The target is the molybdopterin synthase sulfur carrier subunit from Alphaproteobacteria.

Target sequence (residues cited without a prefix): MKIFYFSWVREKVGISNEDFSLPQHVTNIEQLAKFLQSKGGGYSDAFADLSVIKAAVNREHVKLDCAISENDEVAFFPPVTGG

Starting antibody Fv (heavy chain H: and light chain L:, each numbered sequentially): VH: EVQLVESGPSLVKPSQTLSLTCSVTGDSVTSGEWNWIRKFPGNKLEFMGYIDNSGYLAYKPSLKSRISITRDTSKNQYFLQLNSVTAEDTATYYCAREIEVISELVRYFAYWGQGTSVTVSS VL: DIQMTQTTSSLSASLGDGITISCRASQDIRKNVNWYQQKPDGTVKLLIYYTSRLHSGVPSRFSGSGSGTDYSLTISNLEQEDIATYFCQQVYYTPDTFGGGTKLEIK

Predicted structure:
């Protein structure tokens, strides 16, 4: 899976994108965001409050309960940069 | 069409604060990422920092102790303050708007001001 | 910070020629490279983003390529309006960083 970070999410994480091997227990966007938060450092800071995080799967905006799979492109960004 | 215009002093004395204004038309300073970039003699460009739509500030680490970026949404302007300047801060200063394109998963500086030349000298 | 090196600071060419400007990153930046043109009057414009994608309104004689740490901008059929300084930019690691620029002159 590929994960992309935009705006202050990117600034806190420190990179614009990464390849990610999706764990079997991570099946939706919310679970992915919590998994990334658990990595610590900039990820913990970026994903501290999921209420201010928006996501896209395969370049379409989704809700946090959206299912994901290993071949998806996922983006995380703040509410006002999703345009 | 988005337009950005830098304004401020062309000469600043060492140890003083450099203060610049970017006046924006065609878009709101509350919409997107609004950047300061400078070009040194010899053509080297340096990203300095930005303020985003939510008021989040990002600064280049080497400038973090001296830089401040603020905005005035009523005037549709944003500002640079650079404290304790030296001759090494002599540069042309640009304001620029970065665009993030989620549908292409890319980002770039789409709109630039003309730049304003600032000399730091006694 | 990621260093972007443009080893050629100045380049001379004739009208109608083709040229290539190189840019090297200190680490793999995964094709996250943009190219900008600064005209002599100071005007800056985006040419290419994500290594090879042409920005709207940019002539097709501009092209970009590369991967890993090595990237290039190619200009074919040089025209007088192409007299400018060309900058690469990496947008993978924070903070974003620029190359030192390559000034193109027509002889």
């Amino acid at each position: 899976m590929k994960i992309f970070y935009f705006s202050w999410v990117r600034e806190k994480v420190g990179i614009s994108n990464e390849d990610f091997s999706l764990p079997q227990h991570v099946t939706n966007i919310e679970q992915l965001a919590k998994f990334l938060q658990s990595k610590g450092g900039g990820y913990s800071d970026a994903f501290a409050d999921l209420s201010v995080i928006k996501a896209a799967v395969n370049r379409e905006h989704v809700k946090l309960d959206c299912a994901i799979s290993e071949n998806d492109e996922v983006a995380f960004f703040p509410p006002v940069t999703g345009g | 069409e988005v337009q950005l215009v830098e304004s401020g002093p062309s000469l600043v004395k060492p140890s003083q604060t450099l203060s610049l204004t970017c006046s924006v038309t065609g878009d709101s300073v509350t919409s997107g990422e609004w950047n300061w970039i400078r070009k040194f003699p010899g053509n080297k460009l340096e990203f300095m920092g930005y303020i985003d739509n939510s008021g989040y500030l990002a600064y280049k680490p080497s400038l973090k102790s001296r830089i401040s970026i603020t905005r005035d949404t009523s005037k549709n302007q944003y500002f640079l303050q650079l404290n304790s300047v030296t001759a090494e801060d002599t540069a042309t200063y640009y304001c620029a708007r970065e665009i993030e394109v989620i549908s292409e998963l890319v980002r770039y500086f789409a709109y630039w001001g003309q730049g304003t030349s600032v000399t730091v000298s006694s | 910070d990621i260093q972007m090196t443009q080893t050629t600071s100045s380049l001379s060419a004739s009208l109608g020629d083709g040229i290539t400007i190189s840019c090297r990153a200190s680490q793999d930046i995964r094709k996250n490279v943009n190219w900008y043109q600064q005209k002599p009057d100071g005007t800056v414009k985006l040419l290419i983003y994500y290594t090879s994608r042409l920005h709207s309104g940019v002539p097709s004689r501009f092209s970009g390529s590369g991967s890993g740490t090595d990237y290039s901008l190619t200009i074919s059929n040089l025209e007088q309006e192409d007299i400018a300084t060309y900058f690469c930019q990496q947008v993978y690691y924070t903070p974003d960083t620029f190359g030192g620029g390559t000034k193109l002159e027509i002889k």

All structures and binding outcomes here are computed predictions, not measurements.

## Trial 1: H:107 and L:92

With H:Arg107Ser and L:Tyr92Asp, predicted binding is essentially unchanged, so the starting design remains the incumbent. In CDR-H3, H:Arg107 lies against the target's Arg10, close to a like charge; serine removes both the repulsion and the contact. In CDR-L3, aspartate gives up the tyrosine's contacts with Ile15 and Asn17, but keeps the main-chain hydrogen bond with Ser16 and adds a side-chain one. Gains and losses may cancel.

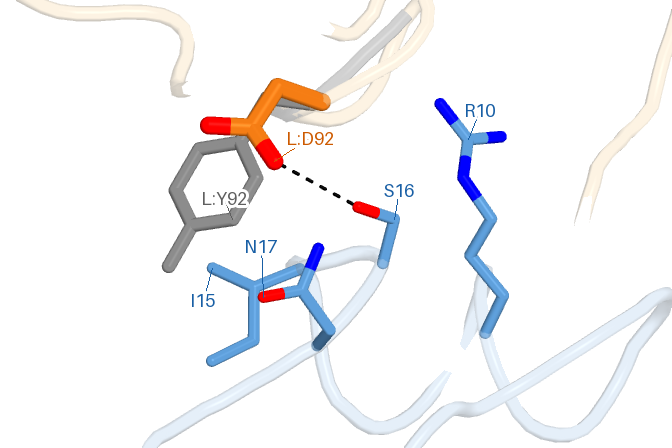
L:Tyr92Asp beside target Ile15, Ser16 and Asn17, with the old side chain gray, the new one orange and target residues blue. Each close-up shows one of several predicted models, with close polar atoms joined by dashes; the text counts only contacts that most of the models share.

## Trial 2: H:33 and H:53

H:Glu33Gln with H:Asn53Asp ranks better and becomes the incumbent. In CDR-H1, glutamine preserves the hydrogen bond to Ser7, which evidently needs no charge. Position H:53, in CDR-H2, only grazes the loop around Thr81 before and after. Elsewhere, L:Arg30 gains a hydrogen bond to Asn17, and the L:Tyr92 backbone gains one to Ser16. The edited residues' own contacts do little to explain the improvement.

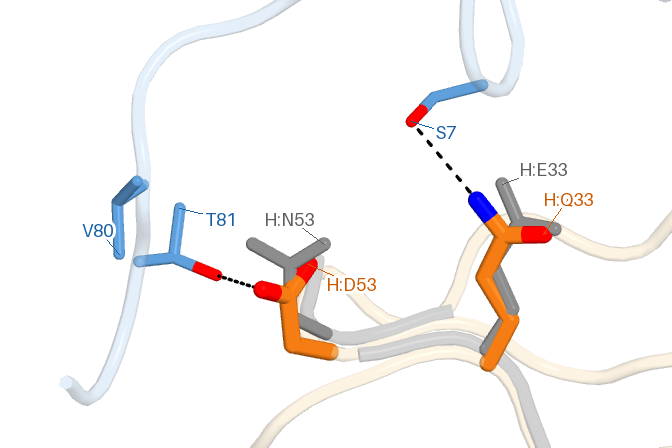
H:Asn53Asp and H:Glu33Gln with target Ser7, Val80 and Thr81.

## Trial 3: H:53 and H:103

Combining H:Asp53Leu and H:Ser103Trp reduces predicted binding. Leucine settles against Val80 and Thr81. In CDR-H3, where serine only brushes Arg59, tryptophan spreads over Phe4, Ala56, Arg59 and the stretch from Glu73 to Ala75. However, the pose shifts: H:Glu100 loses its contact with the Ser7 side chain, and H:Leu105 leaves Phe6. The added bulk seems to buy new contacts at the expense of established ones.

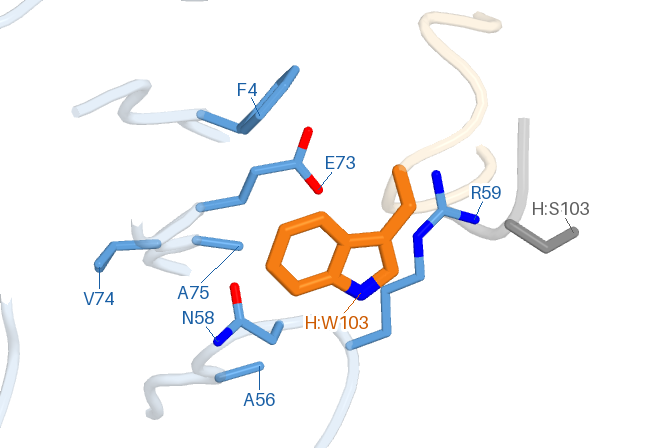
H:Ser103Trp near target Phe4, Ala56, Arg59 and Glu73 to Ala75, with the old binder laid onto the new pose.

## Trial 4: H:52 and L:94

The design carrying H:Asp52Asn and L:Thr94Asn ranks far worse. H:Asn52 gains a hydrogen bond to Ser7, while H:Glu100 loses one. L:Thr94 nestles against Gly14 and the helix residues Arg10 and Glu11; asparagine instead hydrogen-bonds to both helix residues, and the L:Val91 backbone lets go of Arg10. New hydrogen bonds may be worth little when they replace existing ones, since polar groups must shed water to form them.

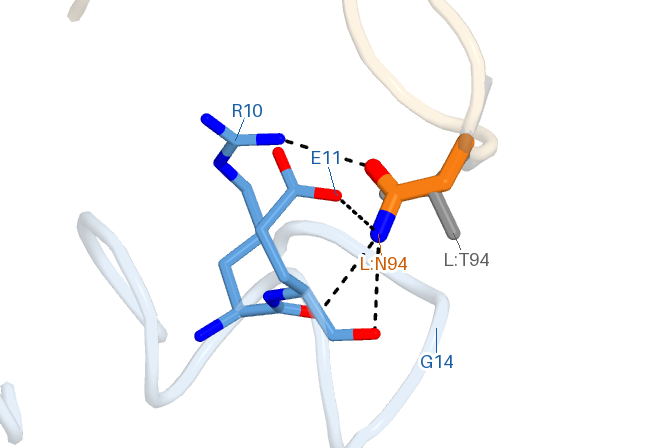
L:Thr94Asn with target Arg10, Glu11 and Gly14.

## Trial 5: H:56 and H:58

H:Tyr56Val plus H:Ala58Pro ranks about level with the incumbent and is not kept. Both sit in CDR-H2, facing the target's helix. The tyrosine covers Trp8, Glu11 and Lys12, whereas valine reaches only Trp8. Proline touches Glu11 as alanine does, and H:Tyr50 loses its hydrogen bond to that residue. This edge of the interface appears to tolerate compact nonpolar side chains.

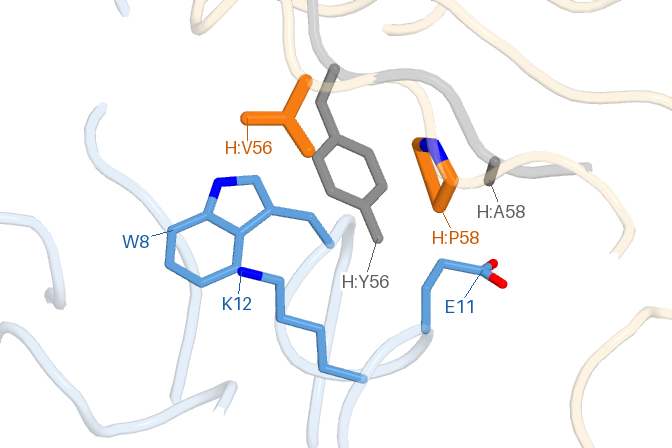
H:Tyr56Val and H:Ala58Pro beside target Trp8, Glu11 and Lys12.

## Trial 6: H:107 and L:93

Predicted binding is greatly reduced by H:Arg107Asp with L:Tyr93Thr. An acid near Arg10 looks attractive on paper, but the short aspartate hardly reaches it and forms no salt bridge. Threonine loses the tyrosine's firm contact with Ile15, and neighboring L:Tyr92 loses its hydrogen bond to the Asn17 backbone. Since serine at H:107 was tolerated in trial 1, shortening alone is an unlikely explanation; the new charge or the uncovering of Ile15 may be responsible.

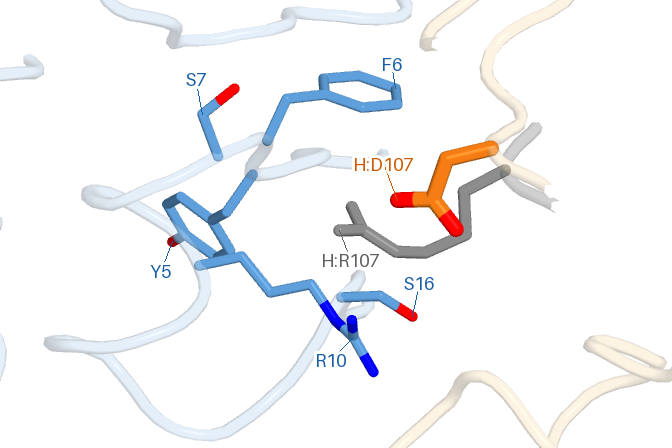
H:Arg107Asp near target Phe6, Ser7 and Arg10.

## Trial 7: H:107 and L:96

H:Arg107Val together with L:Asp96Gly ranks far worse. Valine makes only glancing contact with Arg10. Glycine removes the salt bridge between L:Asp96 and that same arginine, and makes no lasting contact of its own. H:Tyr50 also comes away from Glu11. Depriving a positive charge at the interface of its partner is a plausible cause, although the valine may contribute.

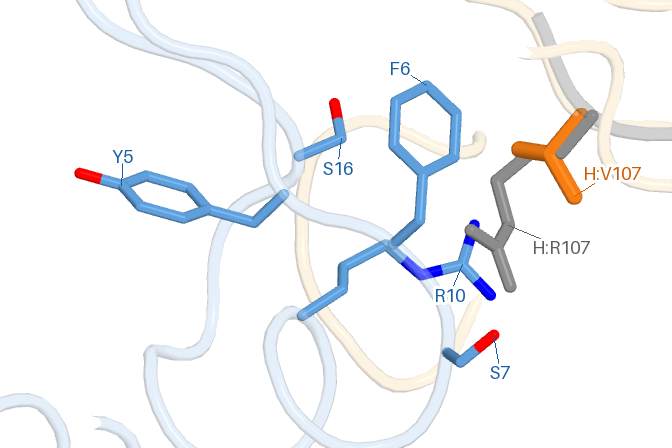
H:Arg107Val near target Phe6, Ser7 and Arg10.

## Trial 8: H:103 and H:107

With H:Ser103Asp and H:Arg107Lys, the design ranks worse. Aspartate, like serine, only skims Arg59, so its charge gains no salt bridge. Lysine reproduces the arginine's contact with Arg10, including the nearby like charge. Apart from a lost hydrogen bond between L:Arg30 and Asn17, the contacts hardly change and leave the decline unexplained.

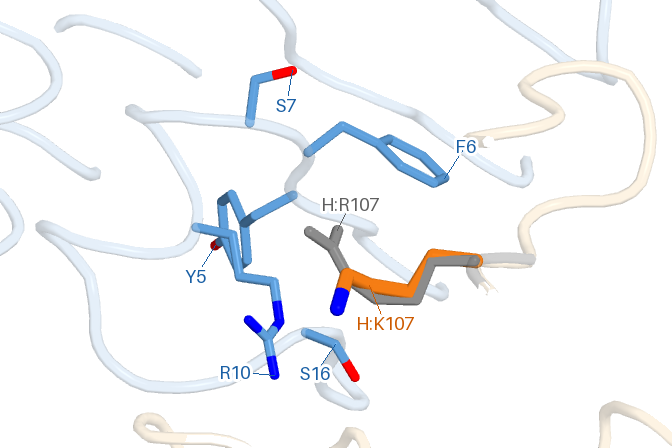
H:Arg107Lys near target Phe6, Ser7 and Arg10.

## Trial 9: H:105 and L:94

H:Leu105Tyr and L:Thr94Asn together reduce predicted binding. The CDR-H3 leucine rests on Phe4, Phe6 and Arg59; tyrosine gains a hydrogen bond to Glu73 but abandons Phe6. L:Asn94 again bonds to Arg10, which loses both L:Val91 and L:Asp96 and pairs with H:Glu100. Both designs containing this asparagine rearrange the partners of Arg10, suggesting that it competes with a useful network.

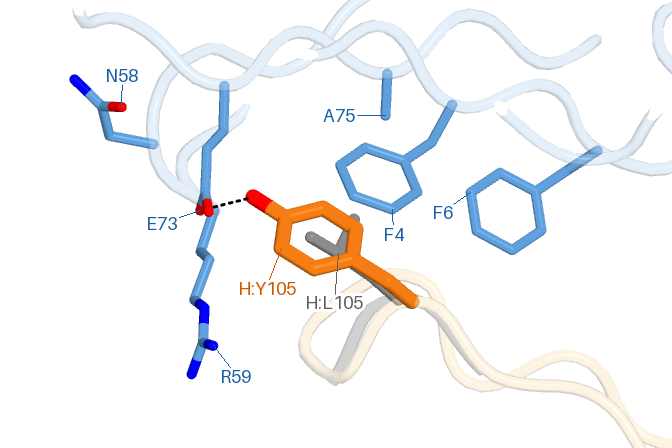
H:Leu105Tyr among target Phe4, Phe6, Arg59 and Glu73.

## Trial 10: H:54 and H:102

The pair H:Ser54Ile and H:Ile102Arg ranks far worse. Position H:54 stays peripheral, trading a faint contact with Thr81 for faint ones with Trp8 and Pro79. In CDR-H3, H:Ile102 lies against the strand residues Phe6 and Phe77, and arginine retains only Phe77. A long, charged side chain is probably a poor substitute for a compact hydrocarbon on this aromatic patch.

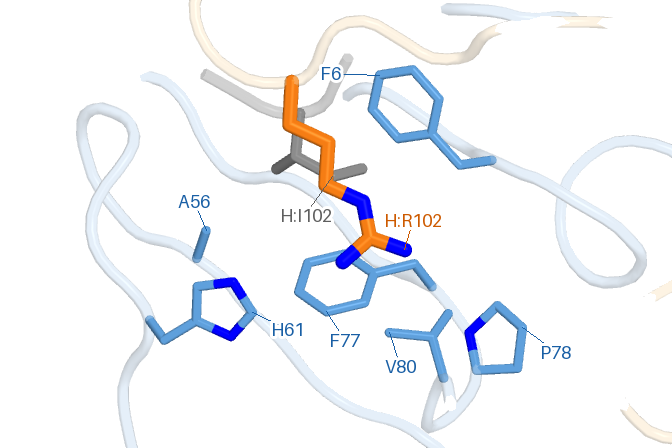
H:Ile102Arg with target Phe6, Phe77 and their neighbors.

## Trial 11: H:103 and L:92

For H:Ser103Trp with L:Tyr92Phe, predicted binding is sharply reduced. Tryptophan reaches Ala56, Arg59 and Ala75, while H:Leu105 loses Arg59 and H:Glu100 loosens against Ser7. Phenylalanine preserves the ring contacts with Ile15 and Asn17 but lacks the hydroxyl that bonds to the Asn17 backbone. Either edit could matter, though tryptophan at H:103 has now twice accompanied a disturbance of its CDR-H3 neighbors.

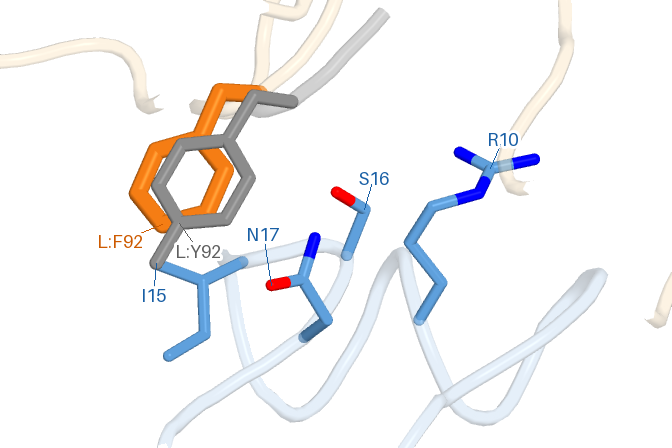
L:Tyr92Phe beside target Ile15, Ser16 and Asn17.

## Trial 12: H:102 and H:104

H:Ile102Trp with H:Glu104Trp ranks far below the incumbent. H:Trp102 keeps Phe6 and Phe77 and extends to Ala56, Arg59, Glu60 and His61. H:Trp104 finds no stable partner, replacing an acid that lightly touches Arg59, and H:Leu105 also loses Arg59. The wider footprint does not pay, perhaps because the large rings crowd the loop or leave hydrophobic surface exposed.

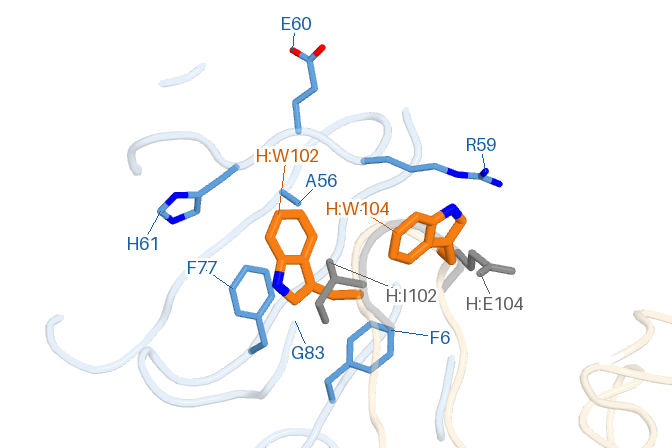
H:Ile102Trp and H:Glu104Trp near target Phe6, Arg59, Glu60, His61 and Phe77.

## Trial 13: H:56 and L:91

Introducing H:Tyr56Arg and L:Val91Ile gives a design that ranks worse. Arginine touches Trp8 but loses Glu11 and Lys12. Valine did the same in trial 5 without an overall penalty, so the lost coverage is probably not the whole cause; a positive charge near Lys12 may be unwelcome. L:Ile91 keeps the backbone hydrogen bond to Arg10 but drops the one to Ser16, so it too is a suspect.

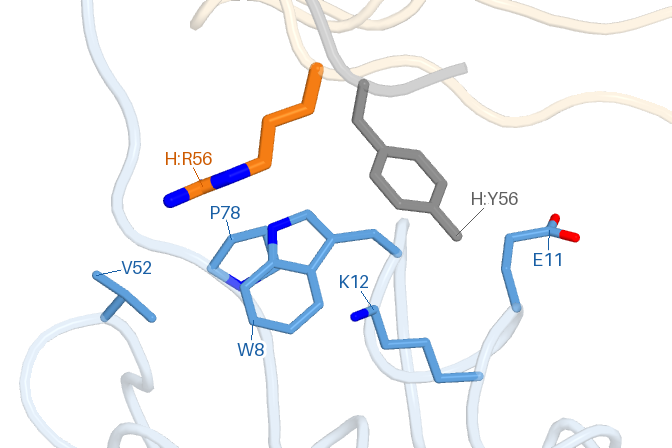
H:Tyr56Arg beside target Trp8, Glu11 and Lys12.

## Trial 14: H:103 and L:96

Predicted binding is reduced with H:Ser103Asn and L:Asp96Asn. H:Asn103 remains at the fringe of Arg59. L:Asn96 has nearly the shape of aspartate but no charge, and the salt bridge to Arg10 disappears. That arginine pairs with H:Glu98 and H:Glu100 instead and loses the L:Val91 backbone. Together with trial 7, this suggests that Arg10 is best served by an acid at L:96 specifically.

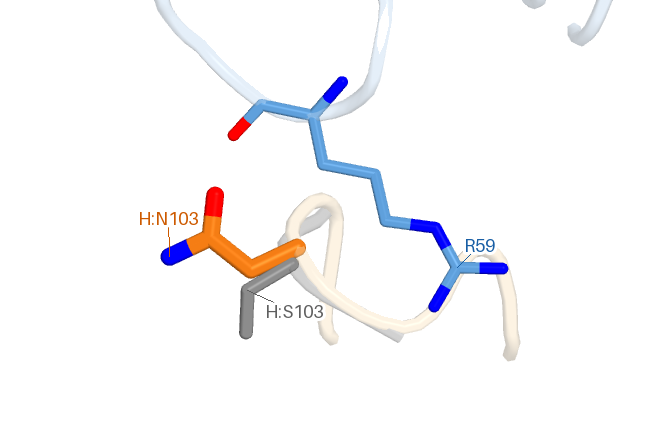
H:Ser103Asn next to target Arg59.

## Trial 15: L:92 and L:94

L:Tyr92His with L:Thr94Val improves predicted binding, and both edits enter the incumbent. Histidine keeps a ring against Ile15 and Asn17 and preserves the backbone bonds with Ser16. It loses the tyrosine's bond to the Asn17 backbone, which therefore seems dispensable. Valine matches threonine's shape and retains Arg10, Glu11 and the main-chain bond with Gly14, giving up only the hydroxyl's bond. Unlike asparagine, it offers no side-chain polar group to compete for Arg10. L:Arg30 also gains contact with Glu18. Neither edit can be credited alone.

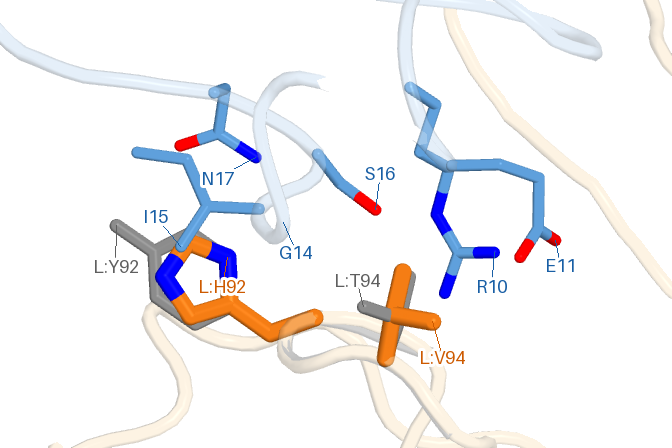
L:Tyr92His and L:Thr94Val along target Arg10, Glu11 and Gly14 to Asn17.

## Trial 16: H:58 and H:105

H:Ala58Arg paired with H:Leu105Ile ranks far worse. Arginine adds a salt bridge to Glu11. Isoleucine holds Phe4, Phe6 and Arg59 but loses Glu73, and L:Arg30 leaves Glu18. These modest changes do not account for so large a drop. Arginine may be too bulky where alanine and proline fit, or isoleucine's branching near the backbone may strain CDR-H3.

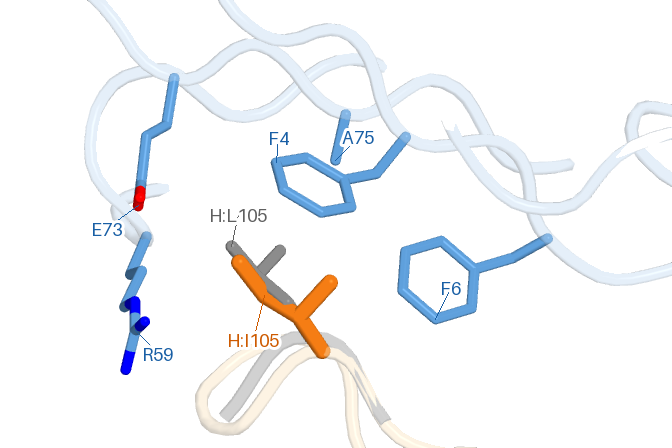
H:Leu105Ile among target Phe4, Phe6, Arg59 and Glu73.

## Trial 17: H:109 and L:30

With H:Phe109Leu and L:Arg30Trp, the design ranks better and takes over as the incumbent. Neither residue at H:109 makes sustained contact with the target, so any effect there is presumably indirect. In CDR-L1, arginine's hydrogen bond to Asn17, contact with Glu18 and salt bridge with Asp19 give way to a ring lying against Asp19. L:His92 now hydrogen-bonds to Asn17 and loses one backbone bond to Ser16. An exposed salt bridge often contributes little, which may explain why this one can be traded away.

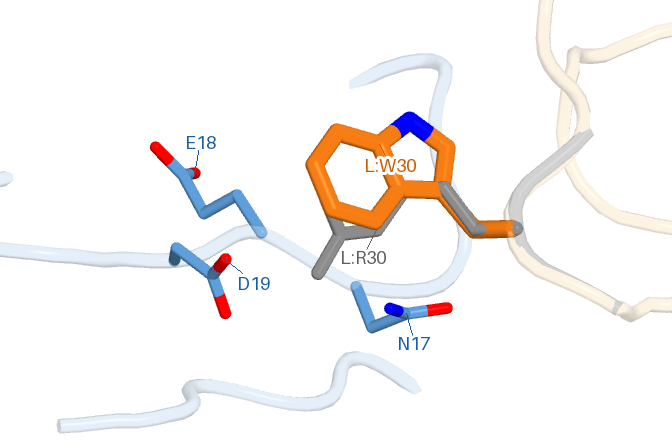
L:Arg30Trp beside target Asn17, Glu18 and Asp19.

## Trial 18: H:100 and L:94

H:Glu100Arg and L:Val94Phe greatly reduce predicted binding. Glutamate lies against Phe6 and Ser7 and bonds to both the side chain and backbone of Ser7. Arginine loses the backbone bond and stretches toward Phe77 and Pro78. Phenylalanine keeps the main-chain bond with Gly14 but no longer fits against that residue. H:Tyr56 and H:Ala58 lose Glu11, and H:Arg107 loses Arg10, suggesting that the larger side chains loosen the hold on the helix.

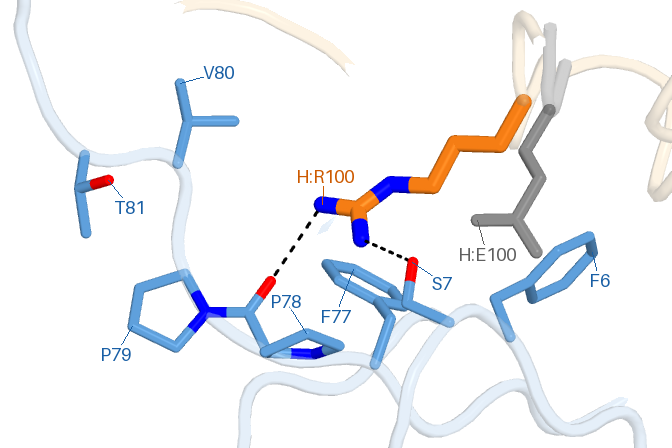
H:Glu100Arg near target Phe6, Ser7, Phe77 and Pro78.

## The resulting design

The best design comes from trial 17 and carries H:Glu33Gln, H:Asn53Asp, H:Phe109Leu, L:Arg30Trp, L:Tyr92His and L:Thr94Val. It ranks far better than the start, and its interface is predicted with confidence.

Its sequence: VH: EVQLVESGPSLVKPSQTLSLTCSVTGDSVTSGQWNWIRKFPGNKLEFMGYIDDSGYLAYKPSLKSRISITRDTSKNQYFLQLNSVTAEDTATYYCAREIEVISELVRYLAYWGQGTSVTVSS VL: DIQMTQTTSSLSASLGDGITISCRASQDIWKNVNWYQQKPDGTVKLLIYYTSRLHSGVPSRFSGSGSGTDYSLTISNLEQEDIATYFCQQVHYVPDTFGGGTKLEIK

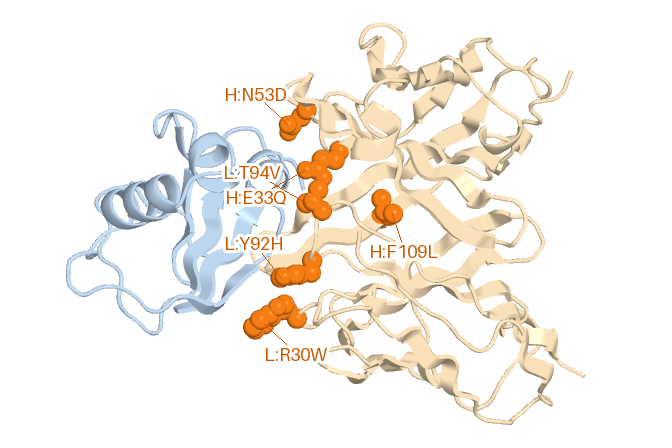
The whole final complex, with the target pale blue, the binder pale orange and side chains that differ from the start as orange spheres.

## What the predictions favor

Because the edits come in pairs, preferences at single positions are inferences. On the target's aromatic patch, the predictions favor medium aliphatic side chains: H:Ile102 on Phe6 and Phe77, and H:Leu105 on Phe4, Phe6 and Arg59. Beside them, H:103 is best left a small serine. Ser7 is served by hydrogen bonds from H:Glu100 and H:Gln33.

At the helix, the favored arrangement pairs Arg10 with L:Asp96 and the L:Val91 backbone, with a compact valine at L:94. H:Tyr50, H:Tyr56 and H:Ala58 cover Glu11, though compact nonpolar replacements are tolerated at the latter two. No tested replacement for H:Arg107 brings a gain, despite its like charge.

From Gly14 to Asp19, the predictions favor main-chain pairing with CDR-L3, supported by rings: L:His92 against Ile15 and Asn17, L:Tyr93 on Ile15, and L:Trp30 on Asp19.

They disfavor tryptophan at H:102 to H:104, arginine at H:56, H:58, H:100 or H:102, asparagine or phenylalanine at L:94, and loss of the charge at L:96. Above all, they argue against adding a contact at the cost of those already holding Phe6, Ser7 and Arg10.